Designing a minibinder against a Streptomyces DUF6578 protein

The target is a DUF6578 domain-containing protein from Streptomyces, and the sequence used here may be just one domain of it.

Target sequence: MALWKVMYAGWEMECCGDPFSVGDEVSWPLSLREPEPADTDLSTVEGPVERRDVEMEGICWVIRSGSLSALWPGEVPAGKAVDTNPVRLTGLLEVDRHGPGPRELPPTTGTVRRIQLVTSGYRFDPAEAAYERVPGARWLREVPTCPKWFDSRAPYGKRAPAAGDHYRSESGVLVDLEIADG

The binder is a 63-residue miniprotein with the starting sequence: MKKEMKKLGGYLLIHYEDDEQGYYHTLMEIRTQTVMVVAAGEDDKEHMEEVAKELIKEFESRR

The two are predicted to dock like this:
């Protein structure tokens, strides 16, 4: 048995997910996504990769480690993919119900051992006319059950946002998922 | 506060009902979680979806 950190985005739960509790067995389609600067709690998966030619979406990869299966939509470095088995990939391991994963690979089954509600900090960037996640602005709170709804409201007012304007948002849950080694 | 959402490719259009500000929408890029505020006072979801698609084009053109 291995313990993996899995991000379940709040919007994925709100859209289409079933809330779960510590101790539950779950079965989720997973992706390993290349990290963004504000991402934390990354996972390194080592194992065989298989190419998938996904019609209308292009080339994706499936990486396996024991009973863990995850979609990797990024590139696999040529030297590693051509002649090596296994490959090591690092990214954000997350539930992904909306990519090609549900069609392309079986879901990963595991037992929920810990649930942490994630709050993320955002700051307005006038160059992008948008609020961006602030690296390091992240707060965790342990909960026994994943909520169905998250407090993810961006501020809106009569005055346009200005540089340095900020807010906090519940962005999802970070799950410790126990998965069979093989 | 109520919210509803619709996926537009790699973006999420989120509709909010707020007691003080009425209806408003945000547009979030799913990969980065970058959030744009779209408009206020509009409850026509079809129109707001069209506005969101134009904002996506503008945002993508800046990359």
């Amino acid at each position: 048995m291995a313990l993996w950190k899995v991000m379940y985005a709040g919007w994925e739960m709100e859209c289409c997910g079933d809330p779960f509790s510590v101790g539950d067995e779950v079965s989720w389609p997973l992706s390993l996504r290349e990290p963004e600067p504000a991402d934390t709690d990354l996972s390194t998966v080592e194992g065989p990769v298989e190419r998938r030619d996904v019609e209308m979406e292009g080339i994706c990869w499936v990486i396996r480690s024991g009973s863990l299966s995850a979609l990797w939509p990024g590139e696999v470095p040529a030297g590693k993919a051509v002649d090596t088995n296994p490959v090591r990939l690092t990214g954000l391991l997350e539930v992904d119900r909306h990519g090609p994963g549900p069609r392309e690979l079986p879901p990963t089954t595991g037992t929920v051992r810990r649930i942490q509600l994630v709050t993320s900090g955002y700051r307005f960037d006038p160059a992008e006319a948008a609020y961006e996640r602030v690296p390091g602005a992240r707060w965790l709170r342990e909960v026994p059950t994943c909520p169905k709804w998250f407090d993810s409201r961006a501020p809106y007012g009569k005055r346009a946002p200005a540089a340095g304007d900020h807010y906090r948002s519940e962005s999802g849950v970070l799950v410790d998922l126990e998965i069979a080694d093989g | 506060m109520k919210k509803e959402m619709k996926k537009l490719g790699g973006y999420l259009l989120i509709h909010y009902e707020d007691d003080e500000q009425g209806y408003y929408h945000t547009l979030m890029e799913i990969r980065t979680q970058t959030v744009m505020v779209v408009a206020a006072g509009e409850d026509d979801k079809e129109h707001m979806e069209e506005v969101a698609k134009e904002l996506i084009k503008e945002f993508e053109s800046r990359r």

The site on the target includes a helical patch with W11, E14 and C15, an exposed strand around Y131 and R133, and a loop running from F150 to Y156. Its acidic residues E36 and E128 sit in other loops. The binder meets this surface mainly with its four strands and the loops between them.

All structures and outcomes here are computed: we judge each sequence change by how a model rates the predicted interface, with nothing measured. Each trial edits the working design, meaning the best so far, and is compared with it.

Trial 1 makes I14→T in the binder's second strand, and the edit is predicted to be harmless. Neither isoleucine nor threonine keeps up a contact with the target. The binder's M28 slips off target W11, at no evident cost. With no gain either, the edit is not kept.

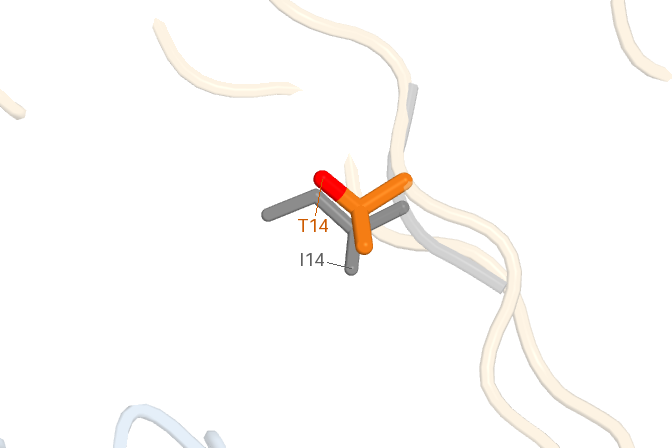
The binder's I14→T, with no target residue near enough to draw; close-ups show the old side chain in gray, the new one in orange and target residues in blue. Dashes in these pictures mark polar contacts in a single prediction; a bond that most other predictions lack is treated as absent in the text.

Trial 2 makes A40→N in a binder loop, and computed binding stays about level. Alanine rests against target Y156. Asparagine does the same and adds a hydrogen bond to it involving the backbone. An exposed hydrogen bond often earns little, since it replaces bonds to water, and that may be the case here. Alanine stays.

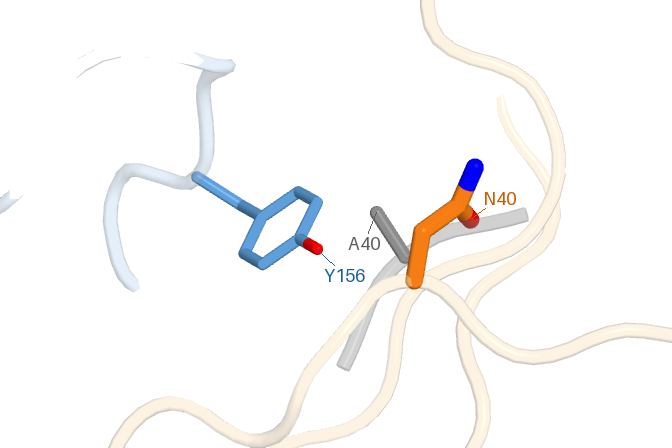
The binder's A40→N beside target Y156.

Trial 3 combines M1→I, L12→Q and F59→T, and the design comes out far behind in the prediction. Isoleucine at the binder's N-terminus still lies against target R153. Glutamine in the second strand still reaches target W11, but offers a polar amide to a ring that had a hydrocarbon neighbour. Threonine in the second helix gives up phenylalanine's contact with target E128, and the binder's R62 loses its hydrogen bond to that residue's backbone. The polar group at W11 is a plausible cause, though this trial cannot separate the edits. All are discarded.

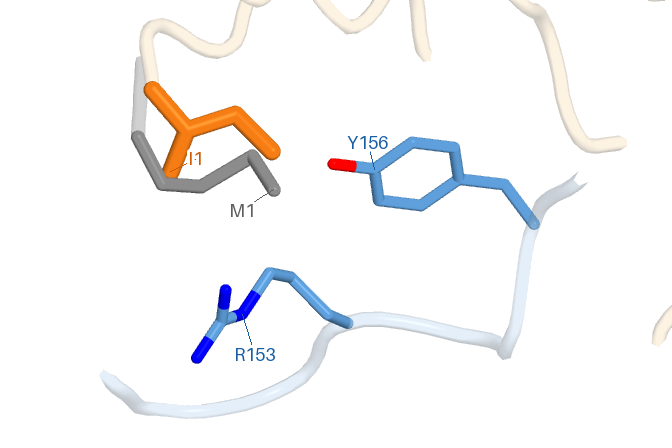
The binder's M1→I with target R153 and Y156.

Trial 4 brings together K3→S, M5→K and F59→Y, and the modelled interaction gets weaker. In the binder's first strand, K3 forms a salt bridge with target E14 and hydrogen bonds to target S152 and the backbone of F150. The much shorter serine keeps none of this. The binder's M5 covers target W11, E14 and C15, and lysine trades that cover for its own salt bridge to E14. Tyrosine at binder position 59 only grazes target E128. A replacement salt bridge apparently does not make up for everything lost, and the working design is unchanged.

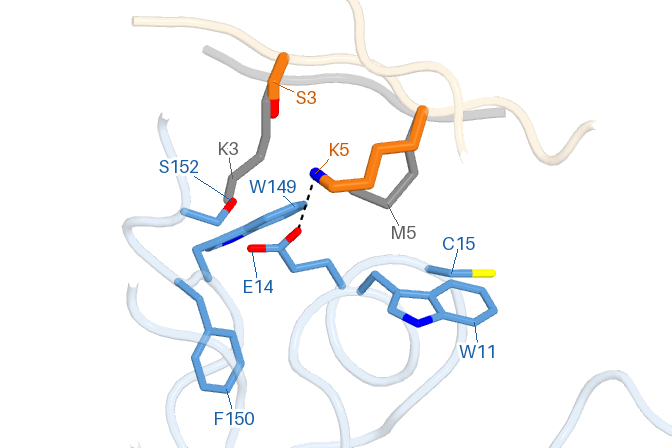
The binder's K3→S and M5→K near target W11, E14, C15, F150 and S152.

With Q21→E in a binder loop, trial 5 comes out about even in the prediction. Glutamine hydrogen bonds to the backbone of target Y156, while glutamate, whose side chain cannot donate such a bond, hardly meets that residue. The bond seems dispensable, but the edit brings no benefit and is dropped.

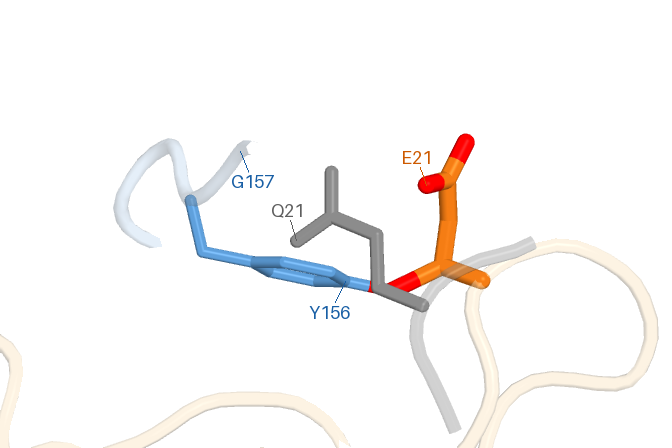
The binder's Q21→E next to target Y156 and G157.

Trial 6 makes Y16→S, Y24→F and R31→E, and the result is expected to be a weaker binder. Serine in the second strand loses tyrosine's contact with target R153. In the third strand, Y24 lies against target R153 and Y156, whereas phenylalanine just brushes A154 and Y156. The binder's loop residue R31 forms a salt bridge with target E36. Glutamate there finds new contacts with target R33 but sits close to the like charge of E36. Repulsion and a looser hold on the target's R153 loop could both contribute. None of the edits is kept.

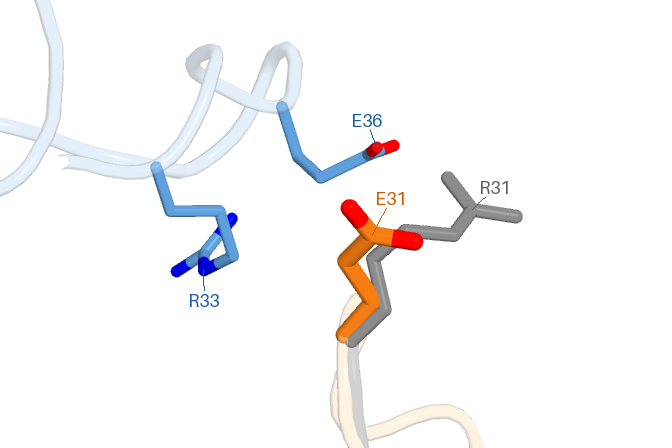
The binder's R31→E with target R33 and E36.

Trial 7 makes F59→Y alone, and computed binding barely moves. Phenylalanine leans on target E128 and tyrosine scarcely does, so close contact here appears to matter little. This also suggests that the loss in trial 4 comes from K3→S, M5→K or both. The working design keeps F59.

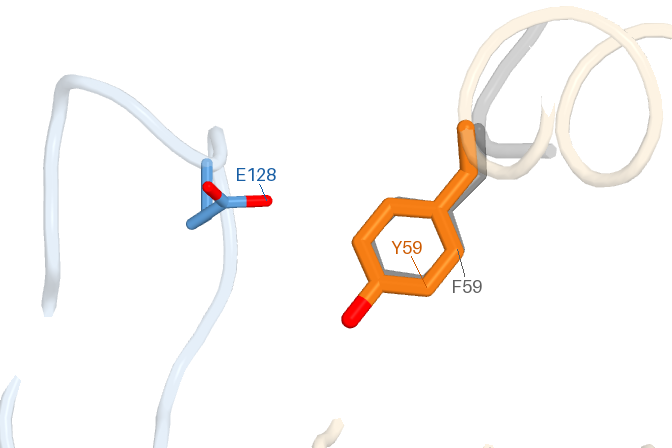
The binder's F59→Y beside target E128.

Trial 8 joins Y16→H, V35→L and F59→I, and computed binding goes down. Histidine does not hold the contact with target R153. In the binder's fourth strand, leucine preserves valine's backbone pairing with target Y131 and also reaches target A154 and Y167. Isoleucine leaves target E128, and the binder's R62 again loses its hydrogen bond there. We cannot assign the blame, but leucine's added contacts do not rescue the combination, which is set aside.

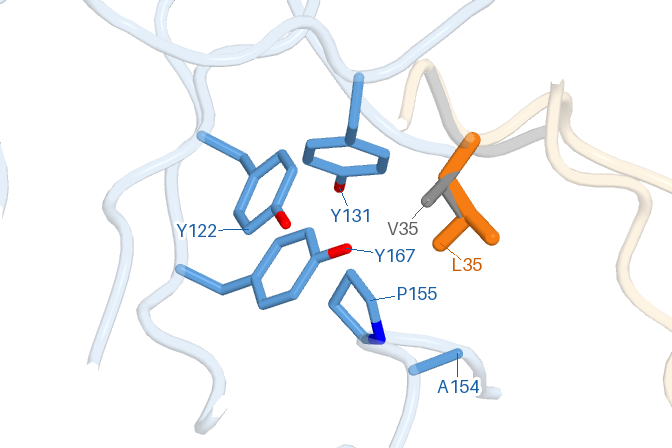
The binder's V35→L among target Y122, Y131, A154, P155 and Y167.

In trial 9, the single edit L12→A is predicted to be harmful. Leucine sits against the indole ring of target W11, and alanine is too short to get there. A new hydrogen bond from the binder's Y16 to target S152 does not compensate. The likely lesson is that W11 needs a sizeable nonpolar partner, so leucine stays.

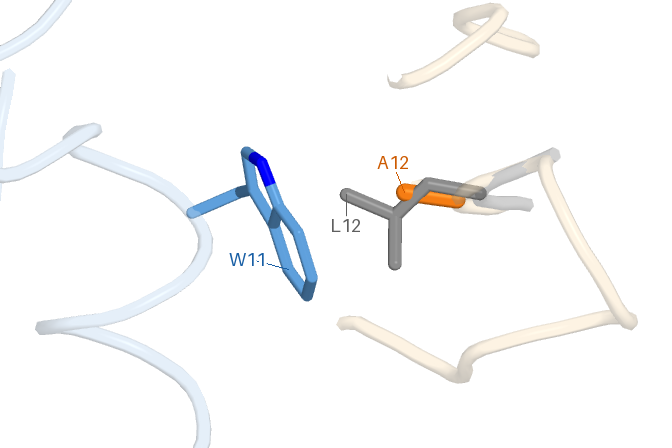
The binder's L12→A next to target W11.

Trial 10 makes Y16→F, and the modelled interaction gets stronger. Tyrosine contacts target R153, and phenylalanine lies against both R153 and S152. Elsewhere, the binder's V35 comes to touch target Y122, and the binder's Q33 now bonds to Y122 through backbone. Removing the hydroxyl may let the ring settle against the target loop without burying a polar group. That fits the failure of the smaller, more polar serine and histidine to hold R153. The working design now carries F16.

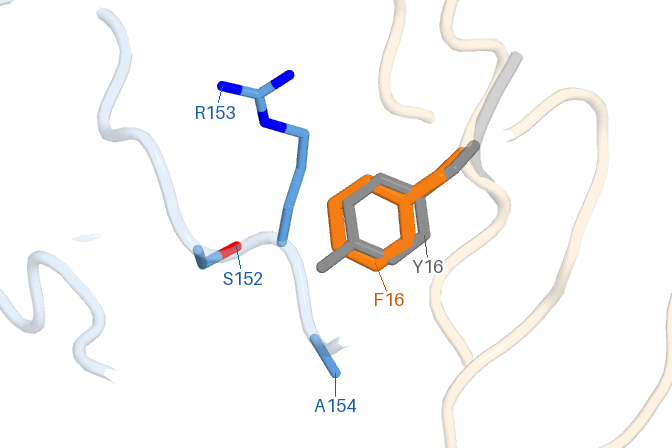
The binder's Y16→F with target S152, R153 and A154.

Trial 11 makes L12→E, and computed binding falls sharply. Glutamate still touches target W11, so contact alone is not enough. It probably pays heavily for holding a charge in a nonpolar spot, and the binder also loses the contacts of Q21 with target Y156 and of V35 with target Y122. Together with alanine, and less directly glutamine, this argues that position 12 needs both bulk and hydrophobicity. The edit is rejected.

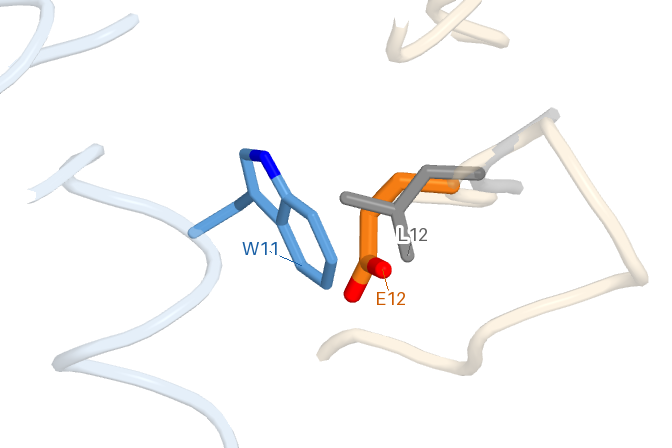
The binder's L12→E next to target W11.

Trial 12 combines Y24→F, Q33→E and V35→K, and the design is expected to be a much weaker binder. In the working design, Y24 hydrogen bonds to the backbone of target A154 and rests on Y156. The binder's Q33 engages target Y122 and R133, and its V35 touches Y122 while pairing with Y131. After the edits the model cannot place the binder reliably, so there are no new contacts to trust. Removing the hydroxyl or putting charges on the pairing strand could be responsible. Nothing is carried forward.

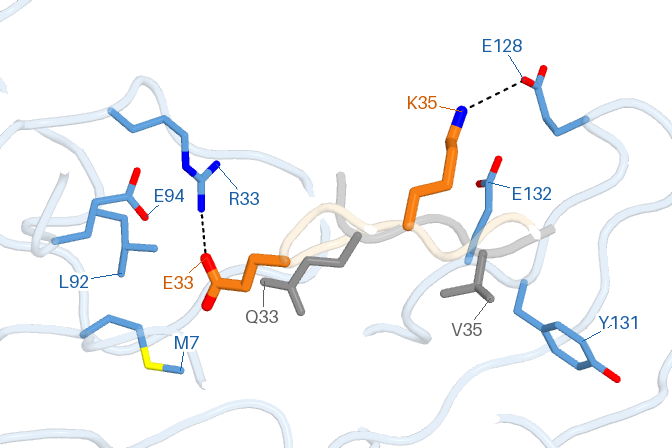
The binder's Q33→E and V35→K, drawn with target residues including R33, E94, E128, Y131 and E132.

Trial 13 makes K57→A in the binder's second helix and leaves the modelled interaction essentially as it was. Neither residue engages the target in any lasting way, which fits the flat result. Lysine is retained.

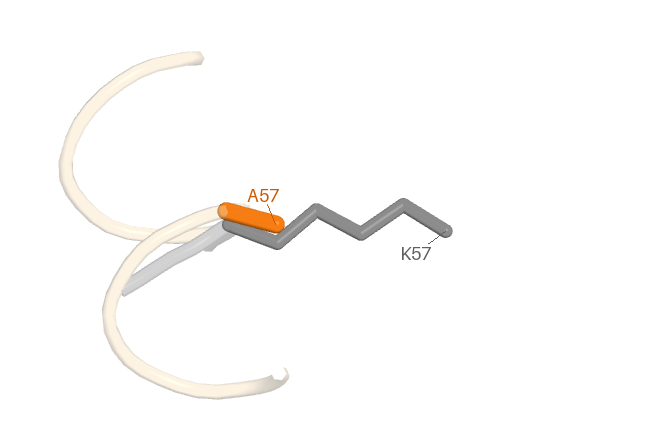
The binder's K57→A, with no target residue near enough to draw.

Trial 14 makes K6→Y, G10→D and A39→P, and the design comes out ahead in the prediction. Binder positions 6, in the first strand, and 10, in the following loop, stay clear of the target before and after. In the fourth strand, A39 only skims target Y156, whereas proline sits against it, and proline rings often stack well on aromatics. The binder's R62 gains contact with target A129 and its R63 a salt bridge with target E128, while its V35 and M36 leave target Y122 and A130. Proline offers the most direct explanation, but the other edits might help by shaping the fold, so the credit stays shared. All three join the working design.

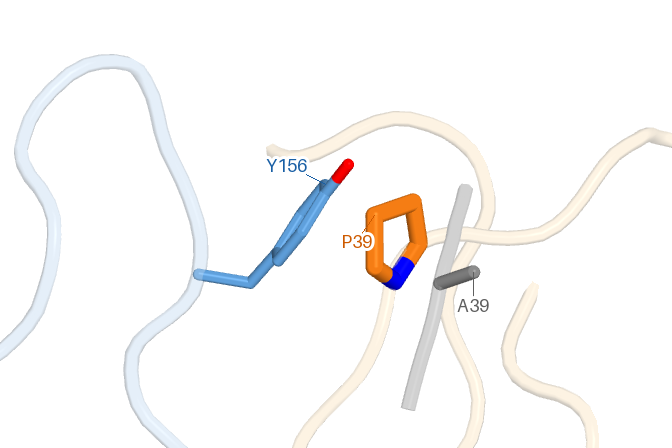
The binder's A39→P beside target Y156.

Trial 15 makes V35→I, and the modelled interaction gets much weaker. Isoleucine keeps the backbone pairing with target Y131 and adds contact with target Y122. Yet the binder's F16 comes away from target S152 and R153, and its Q21 loses a hydrogen bond to the backbone of target A154. One extra carbon may be enough to shift the binder and loosen its grip on that loop. Valine remains.

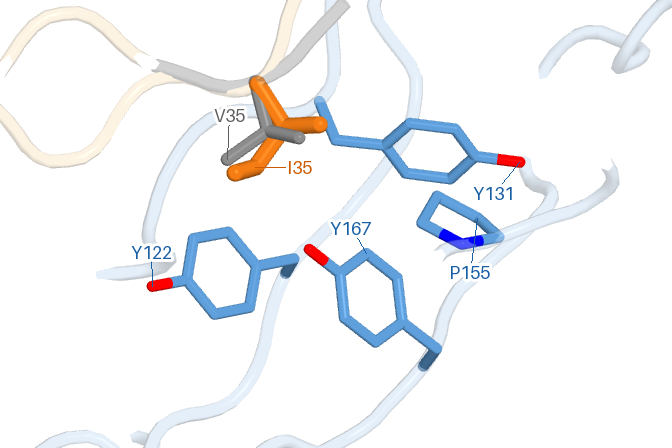
The binder's V35→I among target Y122, Y131, P155 and Y167.

Trial 16 makes V35→T, which is predicted to be neutral. Threonine has nearly valine's size and shape and keeps the pairing with target Y131, although the binder's T32 loses a hydrogen bond to target R133. Size thus seems to matter more here than modest polarity, in keeping with the setbacks for designs carrying isoleucine, leucine or lysine. The edit is not adopted.

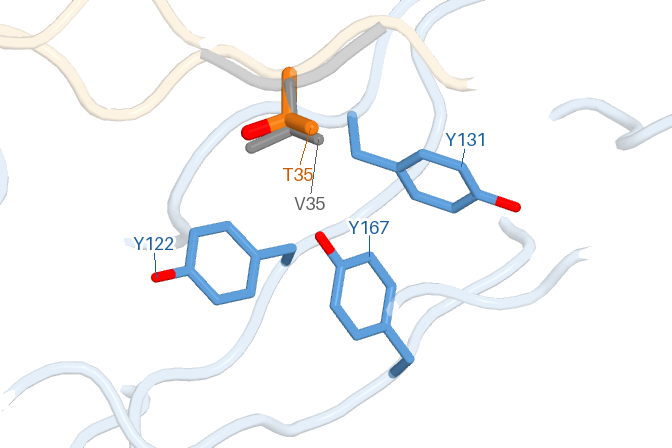
The binder's V35→T among target Y122, Y131 and Y167.

The best design overall is the one from trial 14, carrying K6→Y, G10→D, Y16→F and A39→P. Its interface is confidently modelled, and it is expected to be a much stronger binder than the starting design.

Final sequence: MKKEMYKLGDYLLIHFEDDEQGYYHTLMEIRTQTVMVVPAGEDDKEHMEEVAKELIKEFESRR

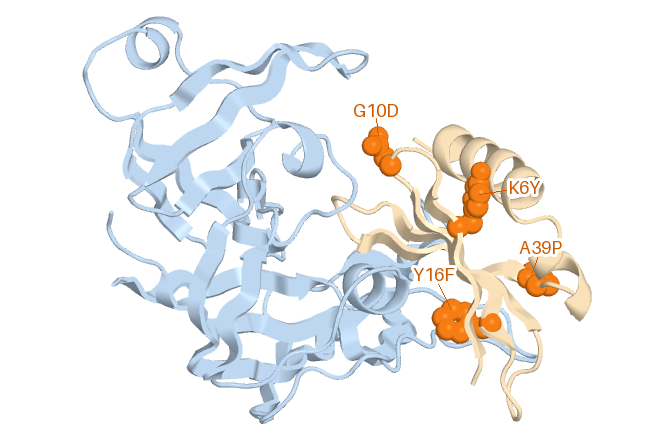
The final complex, with the target in pale blue, the binder in pale orange and the side chains that differ from the start as orange spheres.

The predictions favor a binder that covers target W11 with a bulky nonpolar side chain, leucine at position 12, alongside M5 and I30. They favor phenylalanine at binder position 16 against target S152 and R153, and a small branched residue, valine or threonine, at position 35 where the backbone pairs with target Y131. With less certainty, since these were changed only in groups, they favor binder Y24 and P39 against target Y156, Q33 by target Y122 and R133, and the positive K3 and R31 opposite target E14 and E36. The changes to avoid are shrinking or charging position 12, enlarging position 35 and, probably, placing an acid beside target E36.